The target is the S-adenosyl-L-methionine (SAM)-dependent methyltransferase PhcB from Betaproteobacteria.

Target sequence: MMHTGISAPSPWVARWAHLLRPGARVLDLACGSGRHAAWLAARGHAVLAVDRDAEAIAGLPAGVTGRVADLEQGAWPLAGEAPFDAIVVTNYLHRPLWPHLAAALAPGGVWIYETFAAGNETVGKPSRPDFLLRPGELLEVARQYGLRVVAYEDGLVEVPKTAFMQRICAVREAAAGADAPAPARYRLDA

Starting minibinder sequence: QDLYSRFYSRFSEEELEKLYEELKEKIREMKKEFRKKGDSQRDERKLYDLEEEFYIVARELRRR

Predicted starting complex, target first:
């Protein structure tokens, strides 16, 4: 038995995946084992999964496109890629990437992000400030890049494991801003 | 019924017990490596993800 099965996706990713158009182009950034890439590909999406861990990338299931890249060194490795209909980031924080991620999100694209927040140093790892979101930080980033916030959480979770987390689901609206005839309506209970 | 229960419902109790033991061993090995050479900032995420899955599987076993 060379590989165990892929673990479950995060409930946050699963909750907001219904916002993606059928056959969406999805970026799973710093994908690790690829649990989100695998789950989204099984749902018919075209997923590019990126991680520095070459062994993790080699283990991705058929149907997921893998890319080995160090996101923290050198130039943005995805500069040549067409924009993505969704960008998924979980349990990863490297703030210099914010402008690149914003530019990579297509009109109508969905941004699903969750990672550790201030307070987590009191309950476990990560505990270093540079790996912890500041209060409200994902809201500030969404506002800075003109994304419509659909959902946001900032607090303590205890299940399955105690952590302080911040989570966001936001959309780059295609008919942006004041020029849209009516505000888009996003289903919250899909 | 939550996402984890639906996702792991495809596993028999024996399969979940095997997965539980595999995760336990992987976590033990990874913690041992961290003690020998110190922890890596890069590897904290991997350990967290393994521990998270371990707690999920442990909870699903207790529900059976």
């Amino acid at each position: 038995m060379m590989h165990t099965g892929i673990s479950a996706p995060s409930p946050w990713v699963a909750r907001w995946a219904h916002l993606l158009r059928p056959g969406a182009r999805v970026l799973d950034l710093a994908c690790g084992s690829g649990r989100h890439a695998a789950w989204l590909a099984a749902r018919g999406h075209a997923v590019l999964a990126v991680d520095r861990d070459a062994e993790a990338i080699a283990g991705l299931p058929a149907g997921v496109t893998g890319r080995v890249a160090d996101l923290e060194q050198g130039a943005w490795p995805l500069a040549g890629e067409a924009p993505f209909d969704a960008i998924v980031v979980t349990n990863y924080l490297h703030r210099p990437l914010w402008p690149h991620l914003a530019a990579a999100l297509a009109p109508g694209g969905v941004w699903i992000y969750e990672t550790f927040a201030a307070g987590n140093e009191t309950v476990g790892k990560p505990s270093r400030p540079d790996f912890l979101l500041r209060p409200g930080e994902l809201l500030e980033v969404a506002r800075q890049y003109g994304l419509r916030v659909v959902a946001y959480e900032d607090g303590l979770v205890e299940v399955p494991k105690t952590a302080f987390m911040q989570r966001i689901c936001a959309v780059r609206e295609a008919a942006a801003g004041a020029d849209a005839p009516a505000p888009a309506r996003y289903r919250l209970d899909a | 019924q939550d996402l984890y229960s639906r996702f792991y419902s495809r596993f028999s109790e024996e399969e979940l017990e095997k997965l539980y033991e595999e995760l336990k061993e992987k976590i033990r090995e990874m913690k041992k490596e961290f003690r020998k050479k110190g922890d890596s900032q890069r590897d904290e995420r991997k350990l967290y993800d393994l521990e998270e899955e371990f707690y999920i599987v442990a909870r699903e076993l207790r529900r059976r």

All structures and binding effects described here are computed predictions, not experimental measurements.

For the F7Y/Y48F variant of the binder, the predicted strength of binding shrinks sharply. In binder helix 1, F7 lies against target S7, A8 and P9, whereas Y7 keeps only A8, and binder L3 loses target P11. In helix 3, F48 retains the tyrosine's contacts with target F116 and K161 and adds A163. Poorer helix 1 packing may explain the decline, although the substitutions are not tested separately. The starting design remains the running best.

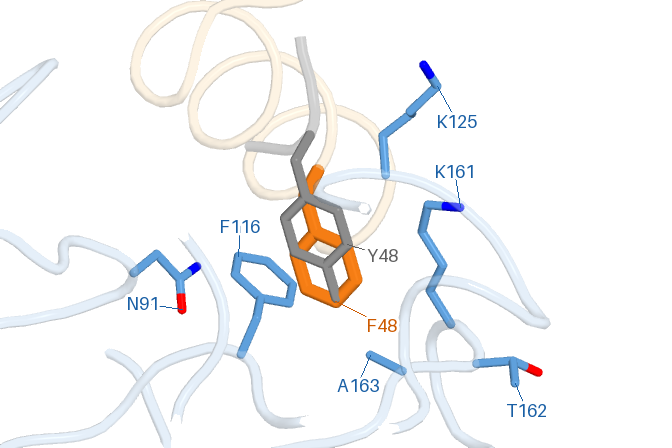
Y48F near target F116, K161 and A163, with the old side chain in gray, the new one in orange and target residues in blue. Each close-up shows one of several predicted models, with close polar atoms joined by dashes; the text goes by what most predictions agree on, which may be fewer bonds.

R10Q with Y48F likely leaves modelled complex formation unaffected. Binder loop residue R10 only grazes target I6, and Q10 has no lasting contact. F48 again adds target A163. The phenylalanine thus appears tolerable in this pairing, but neither substitution is kept.

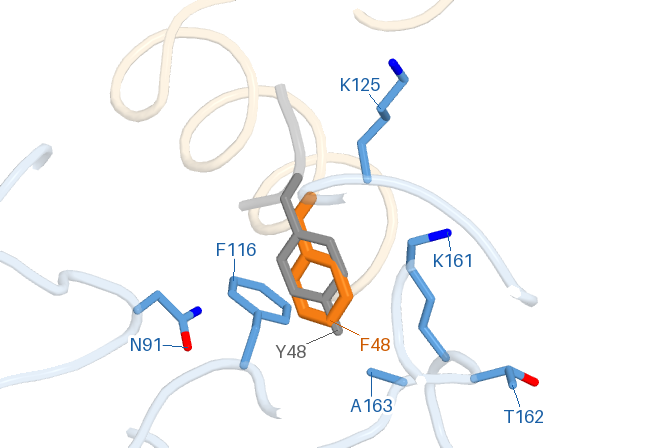
Y48F in the R10Q/Y48F variant, beside target F116, K161 and A163.

Carrying L19Q, the design is predicted to be a weaker binder than the running best. This helix 2 position is peripheral: leucine brushes target T4, and glutamine brushes I6. The binder nevertheless shifts, gaining some contacts while its L3, F7 and Y55 lose target P11, P9 and K161, respectively. A polar side chain here may disturb how the binder's helices sit.

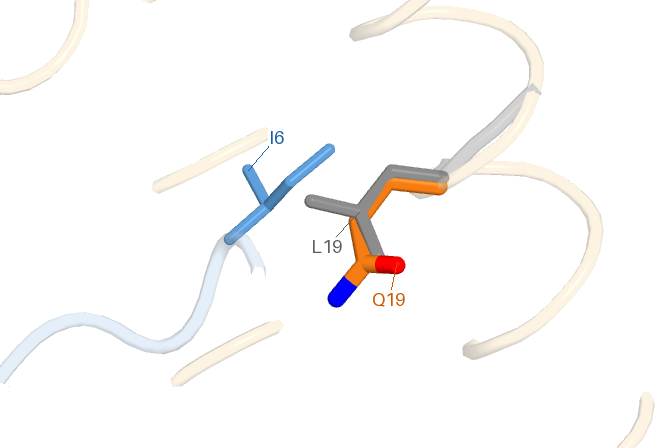
L19Q near target I6, with the old binder superimposed on the new pose.

According to the structural model, Y48D greatly decreases binding to the target. The binder's Y48 ring rests against target F116 and K161, and with aspartate in its place the binder cannot be positioned reliably. A short, charged side chain is presumably a poor replacement for a ring that covers a phenylalanine and the hydrocarbon portion of a lysine.

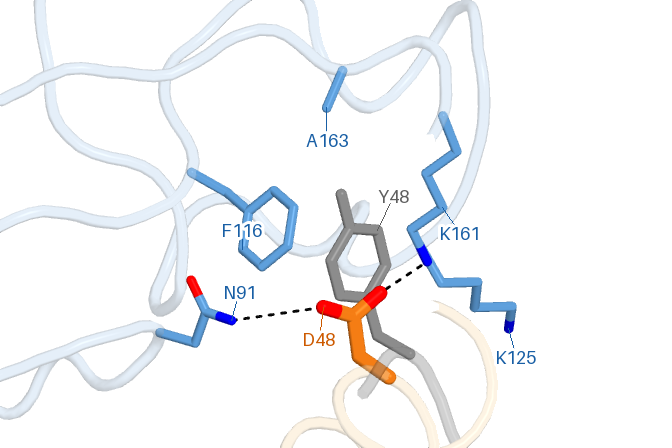
Y48D with target N91, F116, K125, K161 and A163.

Grafting Y48F and Y55F onto the running best improves its predicted grip on the target. Binder F48 adds target A163 to F116 and K161, while F55, further along helix 3, keeps the tyrosine's contacts with target P160 and K161. Removing the hydroxyls preserves both rings and may make them easier to bury against nonpolar atoms. Neither substitution can be credited alone, and both are carried forward.

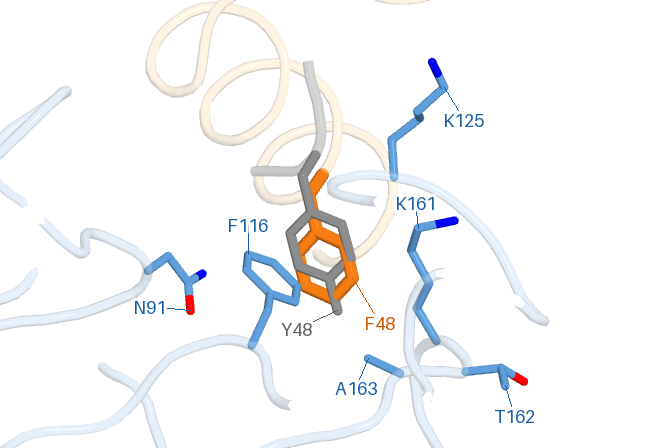
Y48F in the Y48F/Y55F variant, beside target F116, K161 and A163.

For the Y4I/F7Y variant, the computed strength of binding shrinks. In helix 1, binder Y4 spans target A8, P11 and P160, but the smaller I4 reaches only P11. Binder Y7 keeps target A8 and hydrogen-bonds to the I6 backbone, while giving up packing on S7 and P9. Binder L3 again loses target P11. New hydrogen bonding apparently fails to repay the lost packing.

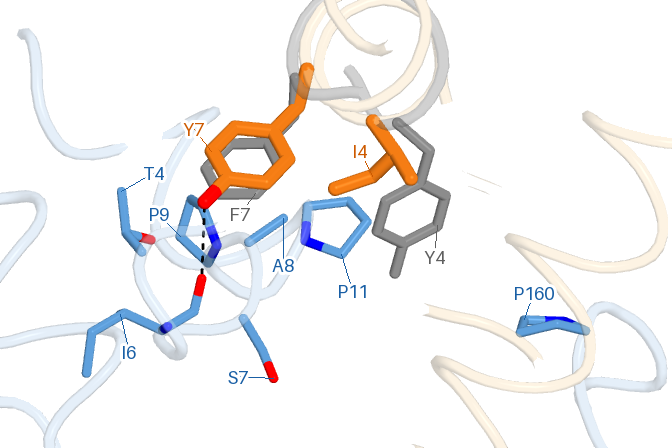
Y4I and F7Y with target I6, S7, A8, P9, P11 and P160.

Q41D with R45L is predicted to strongly disfavor complex formation. Early in helix 3, binder Q41 contacts target Y92, L93 and F131 and hydrogen-bonds to the L93 backbone, while binder R45 contacts target N91 and bonds to the A30 backbone. In the variant the binder shifts: D41 forms salt bridges with target K125 and R128, and L45 meets target N91, F116, P126 and F131. The original backbone hydrogen bonds may position the helix in a way that these new contacts cannot replace.

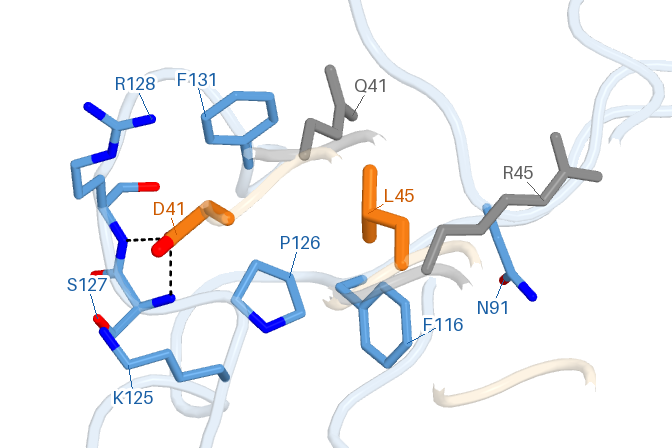
Q41D and R45L with target N91, F116, K125, P126, R128 and F131.

Carrying E53D and F55Y, the design is expected to bind no differently from the running best. In helix 3, D53 hydrogen-bonds to target S7, which E53 rests against, and either ring at binder position 55 covers target P160 and K161. The hydroxyl at 55 may matter little, unless the two effects cancel. The running best keeps E53 and F55.

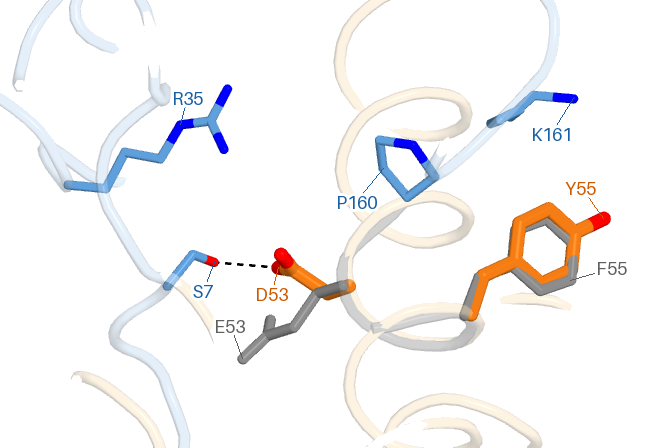
E53D and F55Y with target S7, R35, P160 and K161.

According to the structural model, F11L with R42V decreases binding to the target. Binder loop residue F11 touches target H3, whereas L11 has no stable partner. In helix 3, V42 still contacts target R52 and removes the arginine's nearby like charge, but it forfeits packing and a salt bridge with target D53. The combined losses seem to outweigh any relief from repulsion.

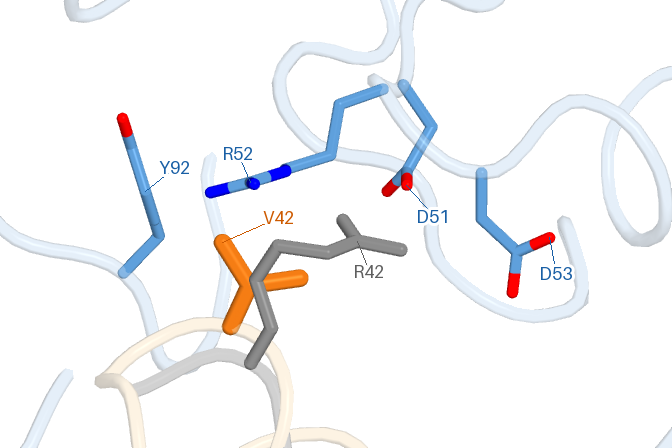
R42V with target D51, R52, D53 and Y92.

Grafting F11M and R42Y onto the running best leaves its predicted grip essentially unchanged. Binder M11 also loses target H3, and the salt bridge from position 42 disappears. However, Y42 lies against target D51, R52, E72 and Y92 and hydrogen-bonds to Y92 and the L71 backbone, while binder S40 and D43 engage target R52. These gains plausibly offset the losses. Neither substitution is kept.

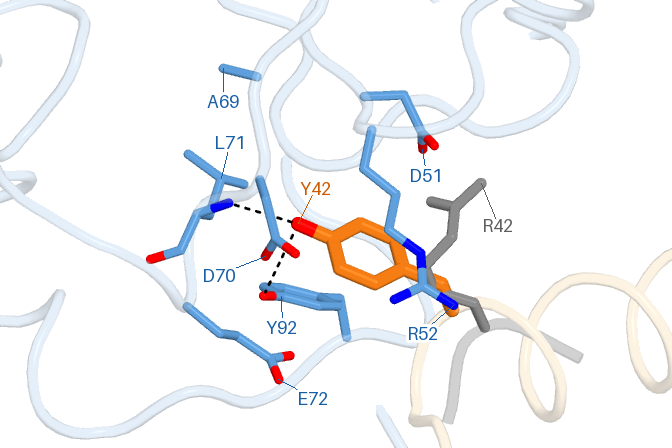
R42Y with target D51, R52, L71, E72 and Y92.

For the Y8L/L19I variant, the modelled strength of binding shrinks markedly. Binder Y8 in helix 1 only skims target S7 and A8, and L19 in helix 2 has no persistent contact. Both replacements reach target I6, and I19 also meets target H3, while binder L3 loses target A14. These contacts do not explain so large a decline; altered packing within the binder is one possibility.

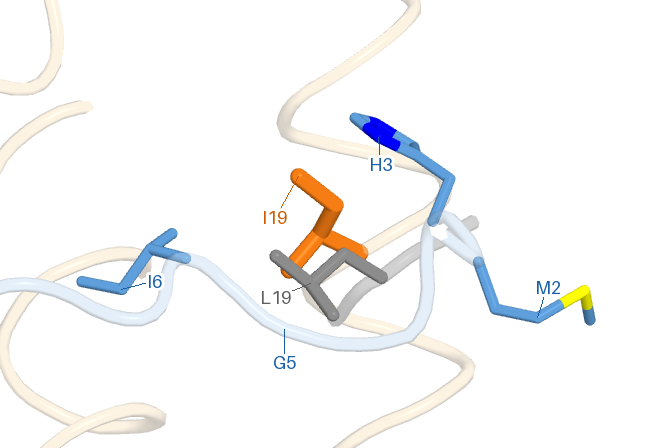
L19I with target M2, H3, G5 and I6.

Q41F with E44D likely disfavors complex formation, and the predicted effect is large. In the running best, helix 3 residue Q41 hydrogen-bonds to the target L93 backbone, and binder E44 lies along target K125 and P126. No dependable placement emerges for the variant, so its contacts are unknown. Phenylalanine cannot supply the amide's hydrogen bond and aspartate has less reach than glutamate, so either could contribute.

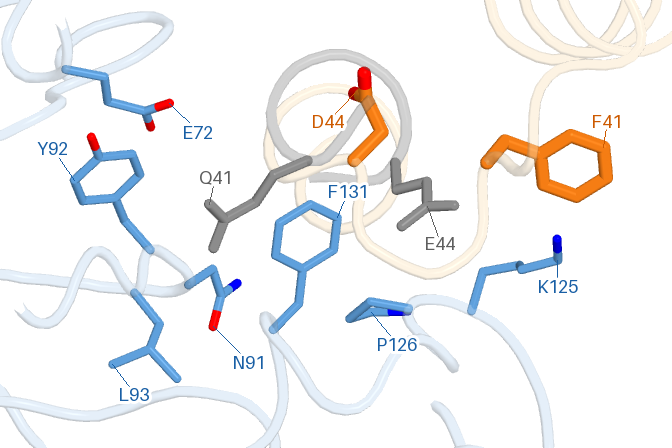
Q41F and E44D superimposed on the earlier design's pose, near target Y92, L93, K125, P126 and F131.

Carrying L19F and E51K, the design is predicted to be a much weaker binder than the running best. Helix 3 residue E51 forms a salt bridge with target K161, whereas K51 keeps the contact but brings two positive charges together. Binder F19 picks up target H3 as binder F11 loses it, and binder D49 loses its salt bridge to target R35. Charge reversal is a plausible cause, though it cannot be separated from the added bulk at 19.

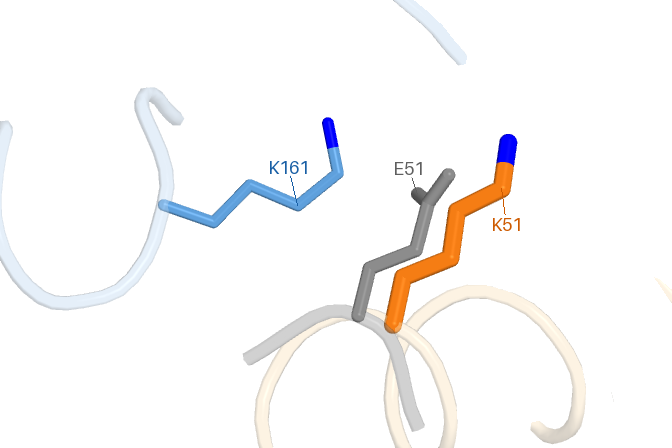
E51K beside target K161.

According to the structural model, D49E increases binding to the target. Both acids at this helix 3 position form a salt bridge with target R35 and a hydrogen bond with target N91, so the gain involves no new partner. Glutamate's extra methylene may let the same interactions form with better geometry. D49E joins Y48F and Y55F in the running best.

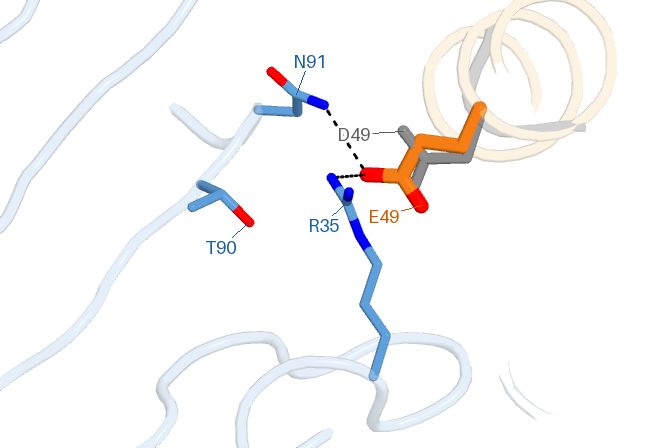
D49E with target R35, T90 and N91.

Grafting Y8V and R45Y onto the running best loosens its predicted grip on the target. Binder V8 trades glancing contacts with target S7 and A8 for packing on I6. Binder Y45 meets target N91, Y92, F116 and P126 and bonds to the backbone of L93 instead of A30. The binder shifts, and its L3 and Q41 lose target A14 and Y92, respectively. As in the R45L variant, broader packing may not make up for a displaced helix, although Y8V could also contribute.

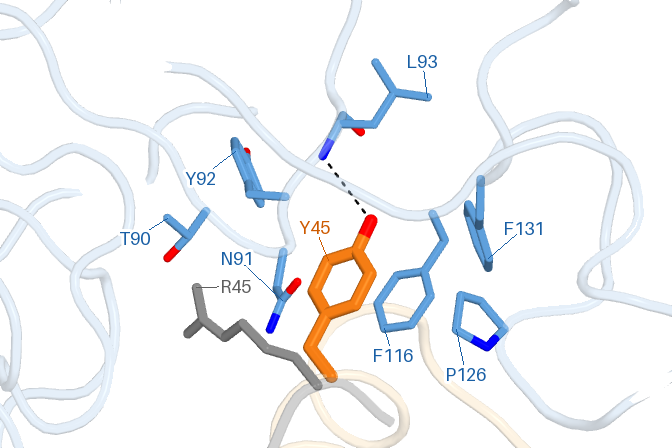
R45Y with target N91, Y92, L93, F116 and P126.

For the L19M variant, the predicted strength of binding persists. In helix 2, M19 settles against target H3, which leucine only grazes, and binder Y8 gains packing on target A8. A flexible, nonpolar side chain seems acceptable here, but the added contacts bring no clear benefit and the substitution is not kept.

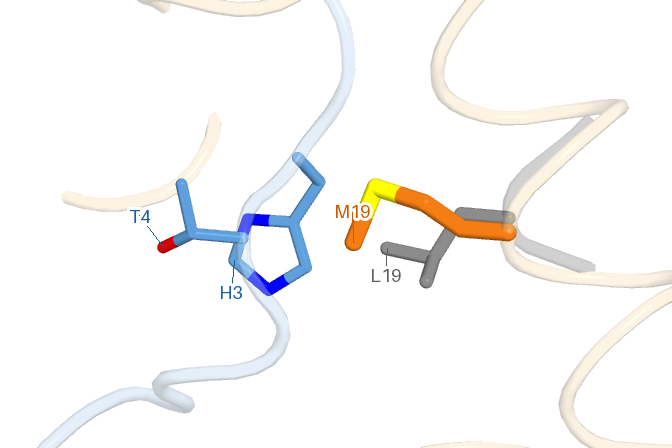
L19M with target H3 and T4.

The best design overall carries Y48F, D49E and Y55F. It is predicted to bind far better than the starting design, and its interface is modelled with confidence.

Final sequence: QDLYSRFYSRFSEEELEKLYEELKEKIREMKKEFRKKGDSQRDERKLFELEEEFFIVARELRRR

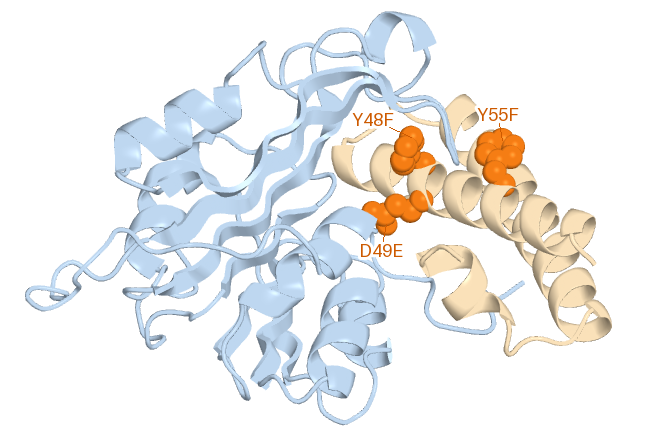
The final complex, with the target in pale blue, the binder in pale orange and the Y48F, D49E and Y55F side chains as orange spheres.

The predictions favor a binder whose helix 3 combines nonpolar rings with well-placed polar groups. Position 48 suits an aromatic ring against target F116, K161 and A163, and position 55 suits one against target P160 and K161. Phenylalanine at both is favored over tyrosine at both, though tyrosine at 55 appears tolerable. At binder position 49, glutamate is preferred to aspartate for engaging target R35 and N91, the only gain traced to a single substitution.

Paired substitutions suggest, less directly, keeping binder Q41 and R45 for their hydrogen bonds to the target L93 and A30 backbones, E44 against target K125 and P126, and E51 opposite target K161. Binder position 42 appears to accept a large side chain capable of polar contacts, such as arginine or tyrosine. In helix 1, the predictions favor retaining L3, Y4 and F7 against the target segment from S7 to A14.

Changes to avoid in the binder are aspartate at 48 and glutamine at 19 and, on the evidence of pairs, tyrosine at 7, smaller aliphatic residues at 4, 8 or 42, and a positive charge at 51. Extra contacts alone are a poor guide, particularly when they come with a shift in the binder's placement.